# Nanobody design against quinol monooxygenase YgiN

Target, YgiN from Breoghania corrubedonensis: MQTEGVVKELFSIVEVDLKPQYREVYLEAARAMIDAHRADPGLIAQAIHVSPTDPGHCIITIAWRDAHALKAHCDSQSLKTFLKETAPFVARPSIMRTYSIEKEQTLL

Starting nanobody (VHH): DVQLQESGGGLVQAGGSLRLSCAASGSVPFGFLSGWWRQAPGKEREFVARISWDGSTRLADSVKGRFTISIDSAENTLALQMNRLKPEDTAVYYCFAATDDLYWGQGTQVTVSS

In silico complex, binder last:
């Protein structure tokens, strides 16, 4: 019986390529948006990750209970505001890839 | 060609107030996204406050309720009102403006004595 590690269902990776001088300002804005959504229904987890070797590259990972939660986020005014505020900071439009999670295993 | 210059820093006792101002020497870049960061000795630079084109603001948790950010339309300057200052607020304060490029000021020292 599988009770741990069942991810309910969508996982998104957002790849962000920054103009390097905007890195700190972008990270502040991204963290603020993450904090603002922390209690959203159906948002399981969200984090931003920086590259140790490429200061212009970071990724945002997001886990969703279902497609409704993803759509609500994508349609939110807070995301629209974030994208407008940060558009000058990116070298190119960010790319979100979303995957359905069929099975999760914890391996040690 | 745009230069930002902070003013209003100085030495103040704990519990006191200061008002920082940031002025531009060329085209004024405060119409989109502007704000303040600070850096204490031996620490990483940290976010203080920002104000967006629609007037909305965000402040760091450590300064909420004590600091206020604004744009003075008549003077075309960015301001940071700092009340109930604490020794932990001691830092060099930098203004920034982000448009199609990112501009930083040279910094102004704020020292809060206990």
């Amino acid at each position: 019986m599988q009770t741990e590690g069942v991810v309910k269902e969508l996982f998104s990776i957002v790849e962000v390529d920054l103009k390097p001088q905007y890195r700190e300002v972008y990270l502040e804005a991204a963290r603020a948006m993450i904090d603002a959504h922390r209690a959203d229904p159906g948002l399981i987890a969200q984090a931003i990750h920086v590259s140790p070797t490429d200061p212009g590259h970071c990724i945002i990972t997001i886990a969703w209970r279902d497609a409704h939660a993803l759509k609500a986020h994508c349609d939110s005014q807070s995301l629209k505001t974030f994208l407008k505020e940060t558009a000058p900071f990116v070298a190119r439009p960010s790319i979100m890839r979303t995957y359905s999670i069929e099975k999760e295993q914890t391996l040690l | 060609d745009v230069q930002l210059q902070e003013s209003g820093g100085g030495l103040v006792q704990a519990g006191g107030s200061l008002r920082l101002s940031c002025a531009a020497s060329g085209s004024v870049p405060f119409g989109f996204l502007s704000g303040w960061w600070r850096q204490a000795p031996g620490k990483e630079r940290e976010f203080v406050a920002r104000i967006s084109w629609d007037g909305s603001t965000r402040l760091a948790d450590s300064v909420k309720g004590r600091f206020t950010i604004s744009i003075d339309s008549a003077e075309n300057t960015l301001a940071l009102q700092m009340n109930r200052l604490k020794p932990e607020d001691t830092a060099v304060y930098y203004c920034f403006a982000a448009t199609d490029d990112l501009y930083w000021g040279q910094g102004t020292q704020v020292t809060v004595s206990s």

The site lay on two helical stretches of the target. One carried Tyr22, Glu24, Val25, Glu28 and Ala32, and the other Lys84, Glu85, Pro88 and Phe89. The starting nanobody met the first mainly with its framework and CDR3, and the second mainly with CDR1 and CDR2. Residues are numbered sequentially along each chain, without an antibody numbering scheme.

No experimental measurements went into this work; all structures and binding effects are computational predictions. Every change was made in the nanobody, and each mutant was compared with the parent, meaning the best design up to that point.

## 1. Ser52Asn

With Ser52Asn, the modelled interface deteriorated sharply. Ser52 in CDR2 had hydrogen-bonded to target Glu85, whereas the mutant could not be placed reliably on the target. Asparagine can also donate a hydrogen bond, so the contacts did not explain why this parent took the change so badly.

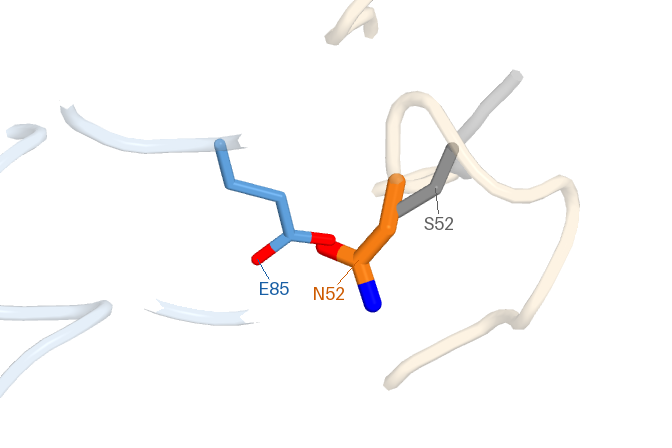
Ser52Asn beside target Glu85, with the mutant laid onto the parent's pose (old side chain gray, new one orange, target residues blue). Only one of the repeated predictions is pictured each time, with dashes for its possible hydrogen bonds; the text follows the consensus of the predictions, so the two can differ.

## 2. Trp53Asp

The Trp53Asp mutant was predicted to bind far more weakly. The CDR2 tryptophan had rested against target Lys84 and Glu85, and no dependable pose emerged without it. Aspartate removed a broad packing surface and probably brought a negative charge close to that glutamate.

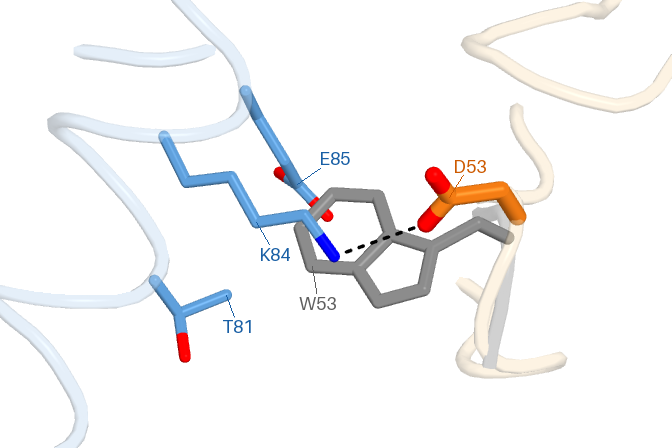
Trp53Asp with target Thr81, Lys84 and Glu85.

## 3. Ser52Lys

Ser52Lys made the modelled interface much worse and left the binding mode uncertain. A positive charge might seem a good replacement for the serine's hydrogen bond to target Glu85, but lysine may have been too long for a position so close to the helix.

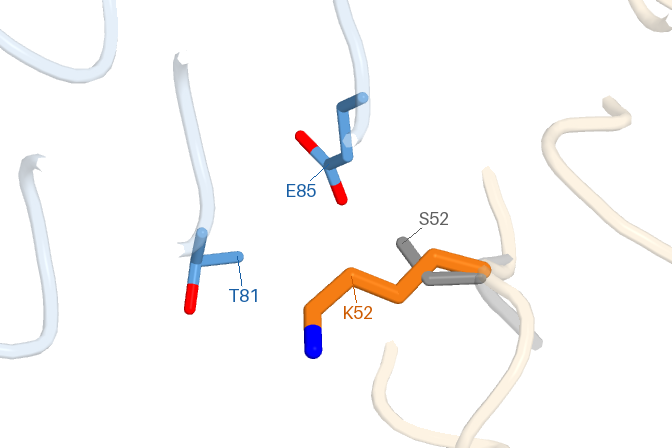
Ser52Lys laid onto the parent's pose, near target Thr81 and Glu85.

## 4. Phe32Tyr

Predicted binding was essentially unchanged by Phe32Tyr. In CDR1, Phe32 had lain against target Lys84, Glu85 and Pro88. Tyrosine kept the packing on Glu85 and Pro88 but met Lys84 through a backbone hydrogen bond instead, apparently an even trade. The starting design remained the parent.

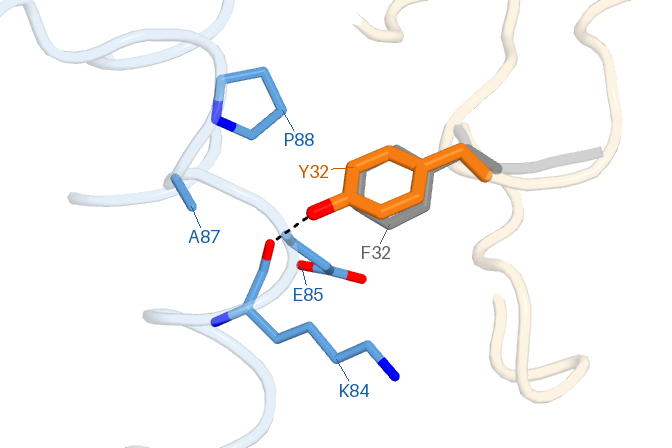
Phe32Tyr with target Lys84, Glu85, Ala87 and Pro88.

## 5. Leu102Gly

The modelled interface deteriorated with Leu102Gly. Leu102 in CDR3 had both packed against target Tyr22 and hydrogen-bonded to it through the backbone, and the mutant had no convincing pose. Glycine still offers backbone groups, which suggested that the leucine side chain mattered, either by covering the target or by steadying the loop.

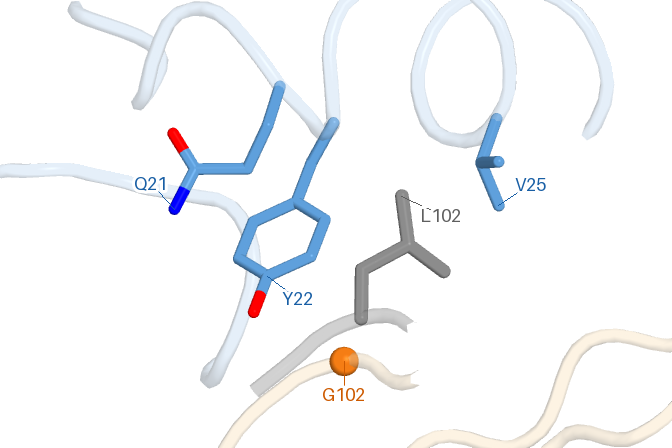
Leu102Gly with target Gln21, Tyr22 and Val25.

## 6. Phe32Leu + Asp101Gly

Phe32Leu + Asp101Gly left predicted binding about level with the parent, which was retained. The nanobody shifted on the target. Leu32 lay against target Ala29, Phe82 and Glu85, giving up the phenylalanine's contacts with Lys84 and Pro88. In CDR3, Gly101 lost the aspartate's backbone hydrogen bond to target Tyr22 and only grazed Glu85, Pro88 and Phe89.

Binder Leu33 also moved from target Phe89 to Glu28 and Ala29. The new arrangement seemed to compensate for what it lost, though the effects of the two changes could not be separated.

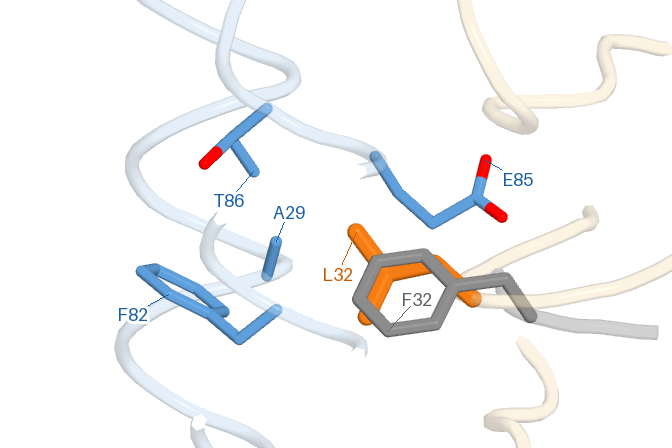
Phe32Leu with target Ala29, Phe82, Glu85 and Thr86, showing the old binder laid onto the new pose.

## 7. Phe32His

The Phe32His mutant was predicted to bind more tightly and became the parent. Histidine preserved the packing on target Lys84, Glu85 and Pro88 and added a hydrogen bond to the backbone of Glu85. Further away, binder Thr99 and Asp100 gained backbone hydrogen bonds to target Tyr22.

Tyrosine had also found a backbone partner here, without benefit. The smaller imidazole ring may have done better because it formed its bond without sacrificing packing, and the added CDR3 bonds may have contributed too.

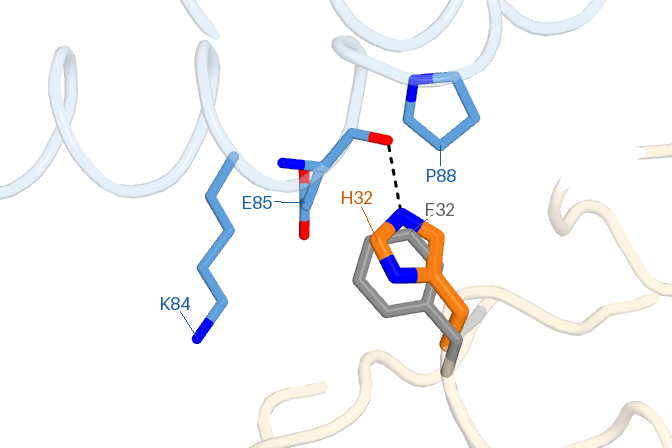
Phe32His with target Lys84, Glu85 and Pro88.

## 8. Ala98His

Ala98His caused a large deterioration of the modelled interface. The CDR3 alanine had been tucked against target Tyr22 and Phe89, and the mutant yielded no trustworthy complex. A space between aromatic side chains that suited a methyl group probably could not hold a polar ring.

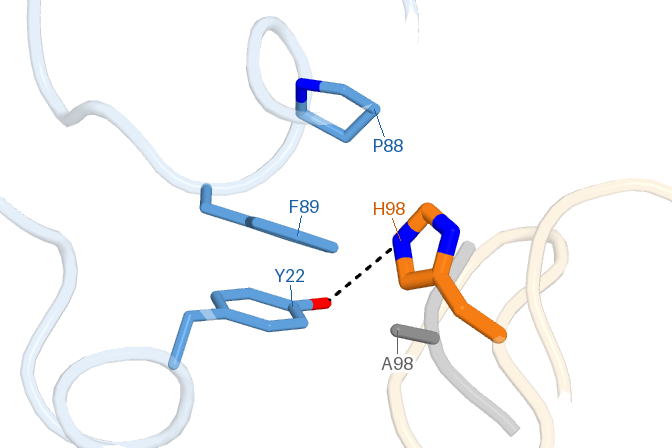
Ala98His with target Tyr22, Pro88 and Phe89.

## 9. Arg58Gly

Predicted binding became far weaker with Arg58Gly, and the pose was no longer well defined. Arg58 in CDR2 had formed a salt bridge with target Glu28 and packed on target Ala32. Glycine could replace neither the charge nor the long side chain, and that combined loss was the likely cause.

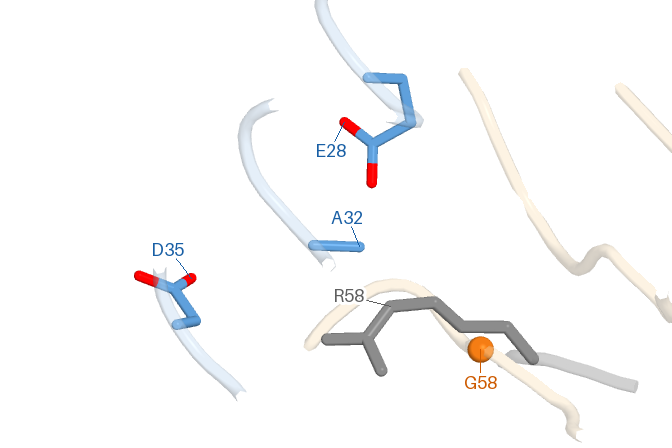
Arg58Gly with target Glu28, Ala32 and Asp35.

## 10. Leu33Tyr

Leu33Tyr improved the modelled interface and was carried forward. Leu33 in CDR1 had touched only target Phe89, while tyrosine also reached Val25 and Glu85, spanning both helical stretches. The larger ring probably filled space that leucine had left open, outweighing the loss of binder Arg50's packing on target Glu28.

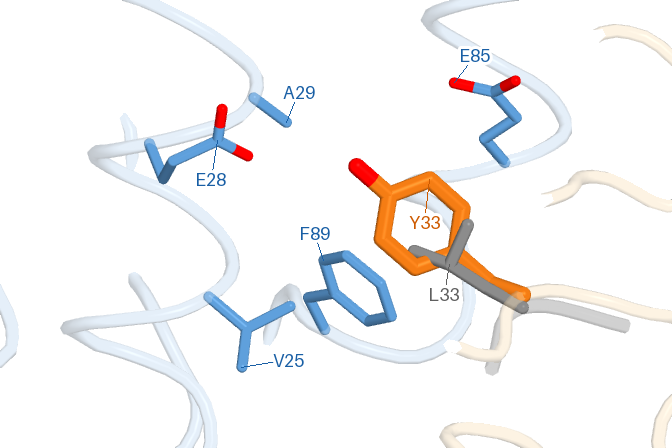
Leu33Tyr with target Val25, Glu28, Ala29, Glu85 and Phe89.

## 11. Asp54Glu

Tighter binding was predicted for Asp54Glu, which became the new parent. Asp54 in CDR2 had made no persistent contact with the target. Glutamate packed against target Lys84 and formed a salt bridge with it, presumably because one extra methylene brought the same charge within reach.

Binder Arg50 regained its packing on target Glu28. Meanwhile, binder Trp53 lost contact with target Lys84, and framework Trp104 with target Val25.

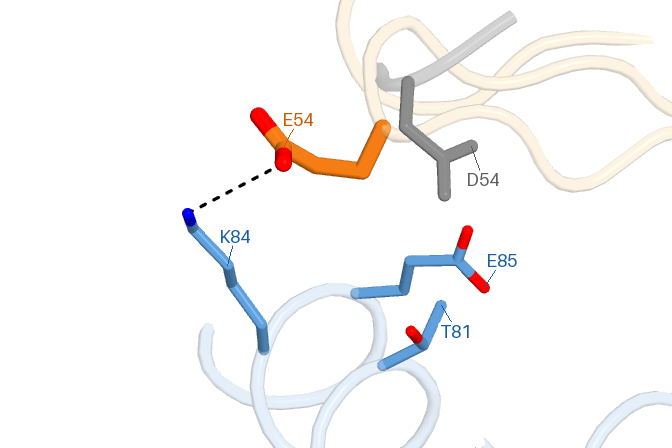
Asp54Glu with target Thr81, Lys84 and Glu85.

## 12. Asp101Ser

The modelled interface held about steady with Asp101Ser, and the change was not kept. Serine made the same backbone hydrogen bond to target Tyr22 as aspartate, consistent with a contact that depended little on the side chain. Elsewhere, binder Trp53 returned to target Lys84, while binder Arg45 and Arg50 lost their salt bridges to target Glu24 and Glu28, respectively.

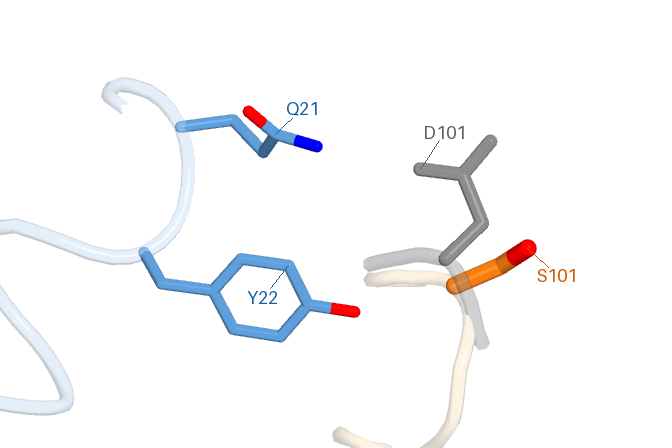
Asp101Ser with target Gln21 and Tyr22.

## 13. Ser52Asn + Thr99Gly

The Ser52Asn + Thr99Gly mutant was predicted to bind more tightly, and both changes were carried forward. Like the serine before it, Asn52 hydrogen-bonded to and packed on target Glu85. Gly99 in CDR3 kept the threonine's backbone hydrogen bond to target Tyr22.

The differences lay around them. Binder His32 added a hydrogen bond to the backbone of target Lys84, and binder Trp53 packed on that lysine again. Binder Arg50 left target Glu28 and made a salt bridge with Glu85, while framework Phe96 lost contact with target Val25.

Ser52Asn alone had fared very poorly in the starting design, so its effect appeared to depend on context. Either Gly99 or the changes adopted in between could have accommodated it, and neither member of the pair could be credited alone.

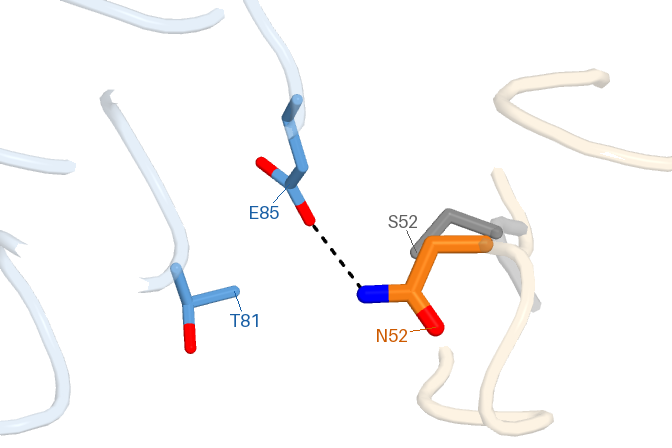
Ser52Asn with target Thr81 and Glu85.

## 14. Asn52Tyr

With Asn52Tyr, the modelled interface deteriorated greatly. Asparagine had fitted against target Glu85 and hydrogen-bonded to it, but the tyrosine mutant found no reliable placement. Together with the lysine result, this suggested that binder position 52 had room only for a short side chain.

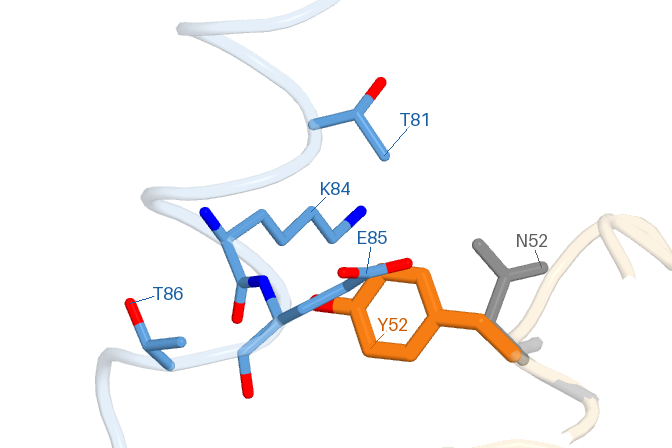
Asn52Tyr laid onto the parent's pose, near target Thr81, Lys84, Glu85 and Thr86.

## 15. Tyr33Ile + Leu102Val

Weaker binding was predicted for Tyr33Ile + Leu102Val. Ile33 touched only target Glu85, losing the tyrosine's reach to Val25 and Phe89. Val102 still packed on target Gln21 and Tyr22 but lacked the leucine's backbone hydrogen bond to Tyr22.

Binder Arg50 recovered its packing and salt bridge with target Glu28, which evidently did not compensate. Both smaller, beta-branched residues gave up contacts, so either or both could have been responsible.

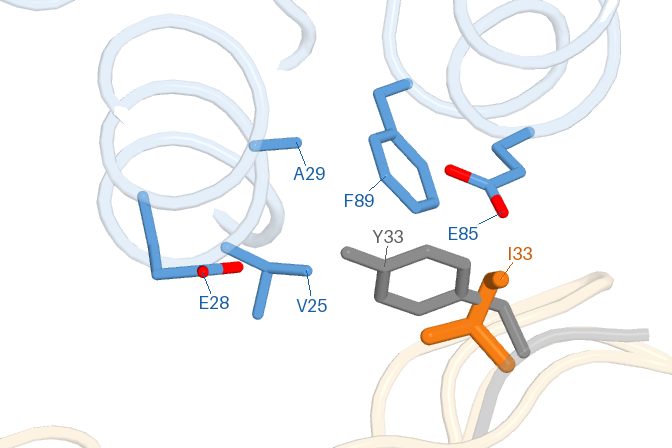
Tyr33Ile with target Val25, Glu28, Ala29, Glu85 and Phe89.

## 16. Tyr33Arg + Arg50Gln

Tyr33Arg + Arg50Gln was predicted to bind much more weakly. Arg33 formed a salt bridge with target Glu85 and touched Ala29, but lost the tyrosine's packing on Val25 and Phe89. In CDR2, Gln50 gave up the arginine's salt bridge to target Glu85, instead packing on Glu28 and hydrogen-bonding to its backbone.

New polar contacts appeared, from binder Glu54 to target Thr81 and from binder Arg58 to target Asp35. However, binder His32 lost its packing on target Glu85 and its hydrogen bonds to the Lys84 and Glu85 backbone. Moving the positive charge to position 33 thus preserved a bridge to Glu85, but the pair of changes seemed to disrupt the close fit of CDR1.

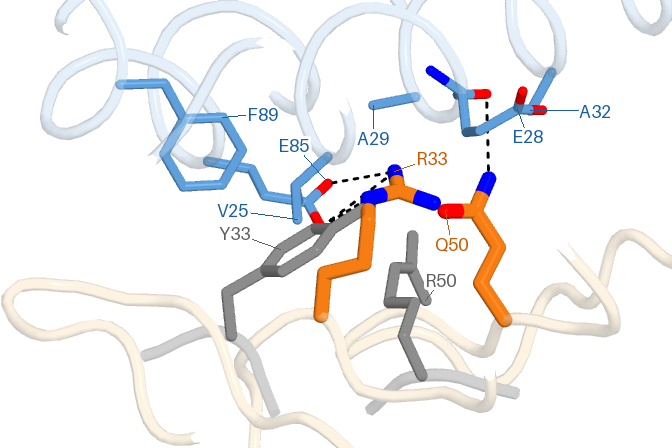
Tyr33Arg + Arg50Gln with target Val25, Glu28, Ala29, Ala32, Glu85 and Phe89.

## 17. Leu102Met

Leu102Met made no appreciable difference to predicted binding, and the parent stayed. Methionine kept the packing on target Gln21 and Tyr22 and extended it to Val25, but lost the backbone hydrogen bond to Tyr22. Binder Phe96 and Ala98 also gained packing on target Val25 and Tyr22, respectively. The extra nonpolar contact may have offset the missing bond.

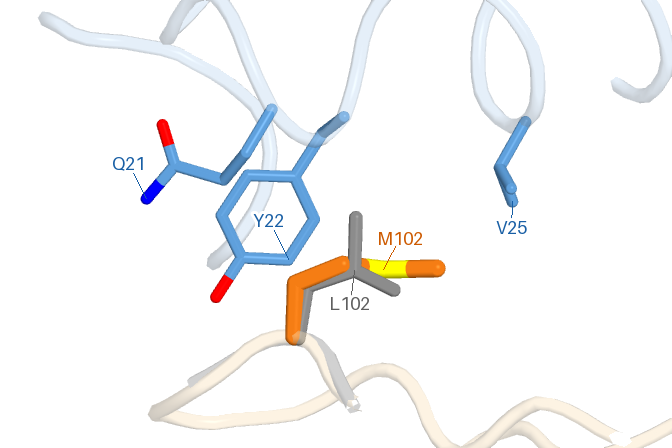
Leu102Met with target Gln21, Tyr22 and Val25.

## The best design

The best design was mutant 13, which carried Phe32His + Leu33Tyr + Ser52Asn + Asp54Glu + Thr99Gly. It was predicted to bind far more tightly than the starting nanobody, with a confidently modelled interface.

Final nanobody: DVQLQESGGGLVQAGGSLRLSCAASGSVPFGHYSGWWRQAPGKEREFVARINWEGSTRLADSVKGRFTISIDSAENTLALQMNRLKPEDTAVYYCFAAGDDLYWGQGTQVTVSS

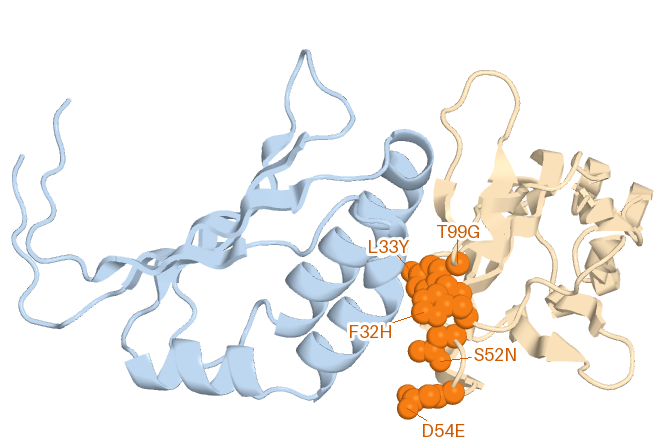
The final complex, with the target pale blue, the binder pale orange and the side chains that differ from the start as orange spheres.

## What this target wants from a binder

The predictions favored a close fit around target Glu85. Binder His32 supplied a compact ring that packed there and hydrogen-bonded to the target backbone, while Tyr33 supplied a large aromatic side chain reaching from target Val25 to Phe89. CDR2 added a positive charge at Arg50, broad packing at Trp53 and a short polar residue at position 52, where asparagine suited only the later design. Glutamate was preferred to aspartate at binder position 54, although its salt bridge to target Lys84 was not among the final model's contacts.

Along the other helical stretch, the models paired binder Arg58 with target Glu28 and binder Arg45 with target Glu24. Framework Trp37, Phe47 and Trp104 packed on the same stretch but were never varied. CDR3 held target Tyr22 through the backbone of binder residues 99 to 102, with a small alanine favored at position 98 and leucine or methionine at 102.

The predictions disfavored long or bulky side chains at binder positions 52 and 98, aspartate at 53, and glycine at 58 or 102. Both mutants that replaced Tyr33 also fared worse, though each carried a second change. New salt bridges did not rescue modelled binding when the packing around them was lost.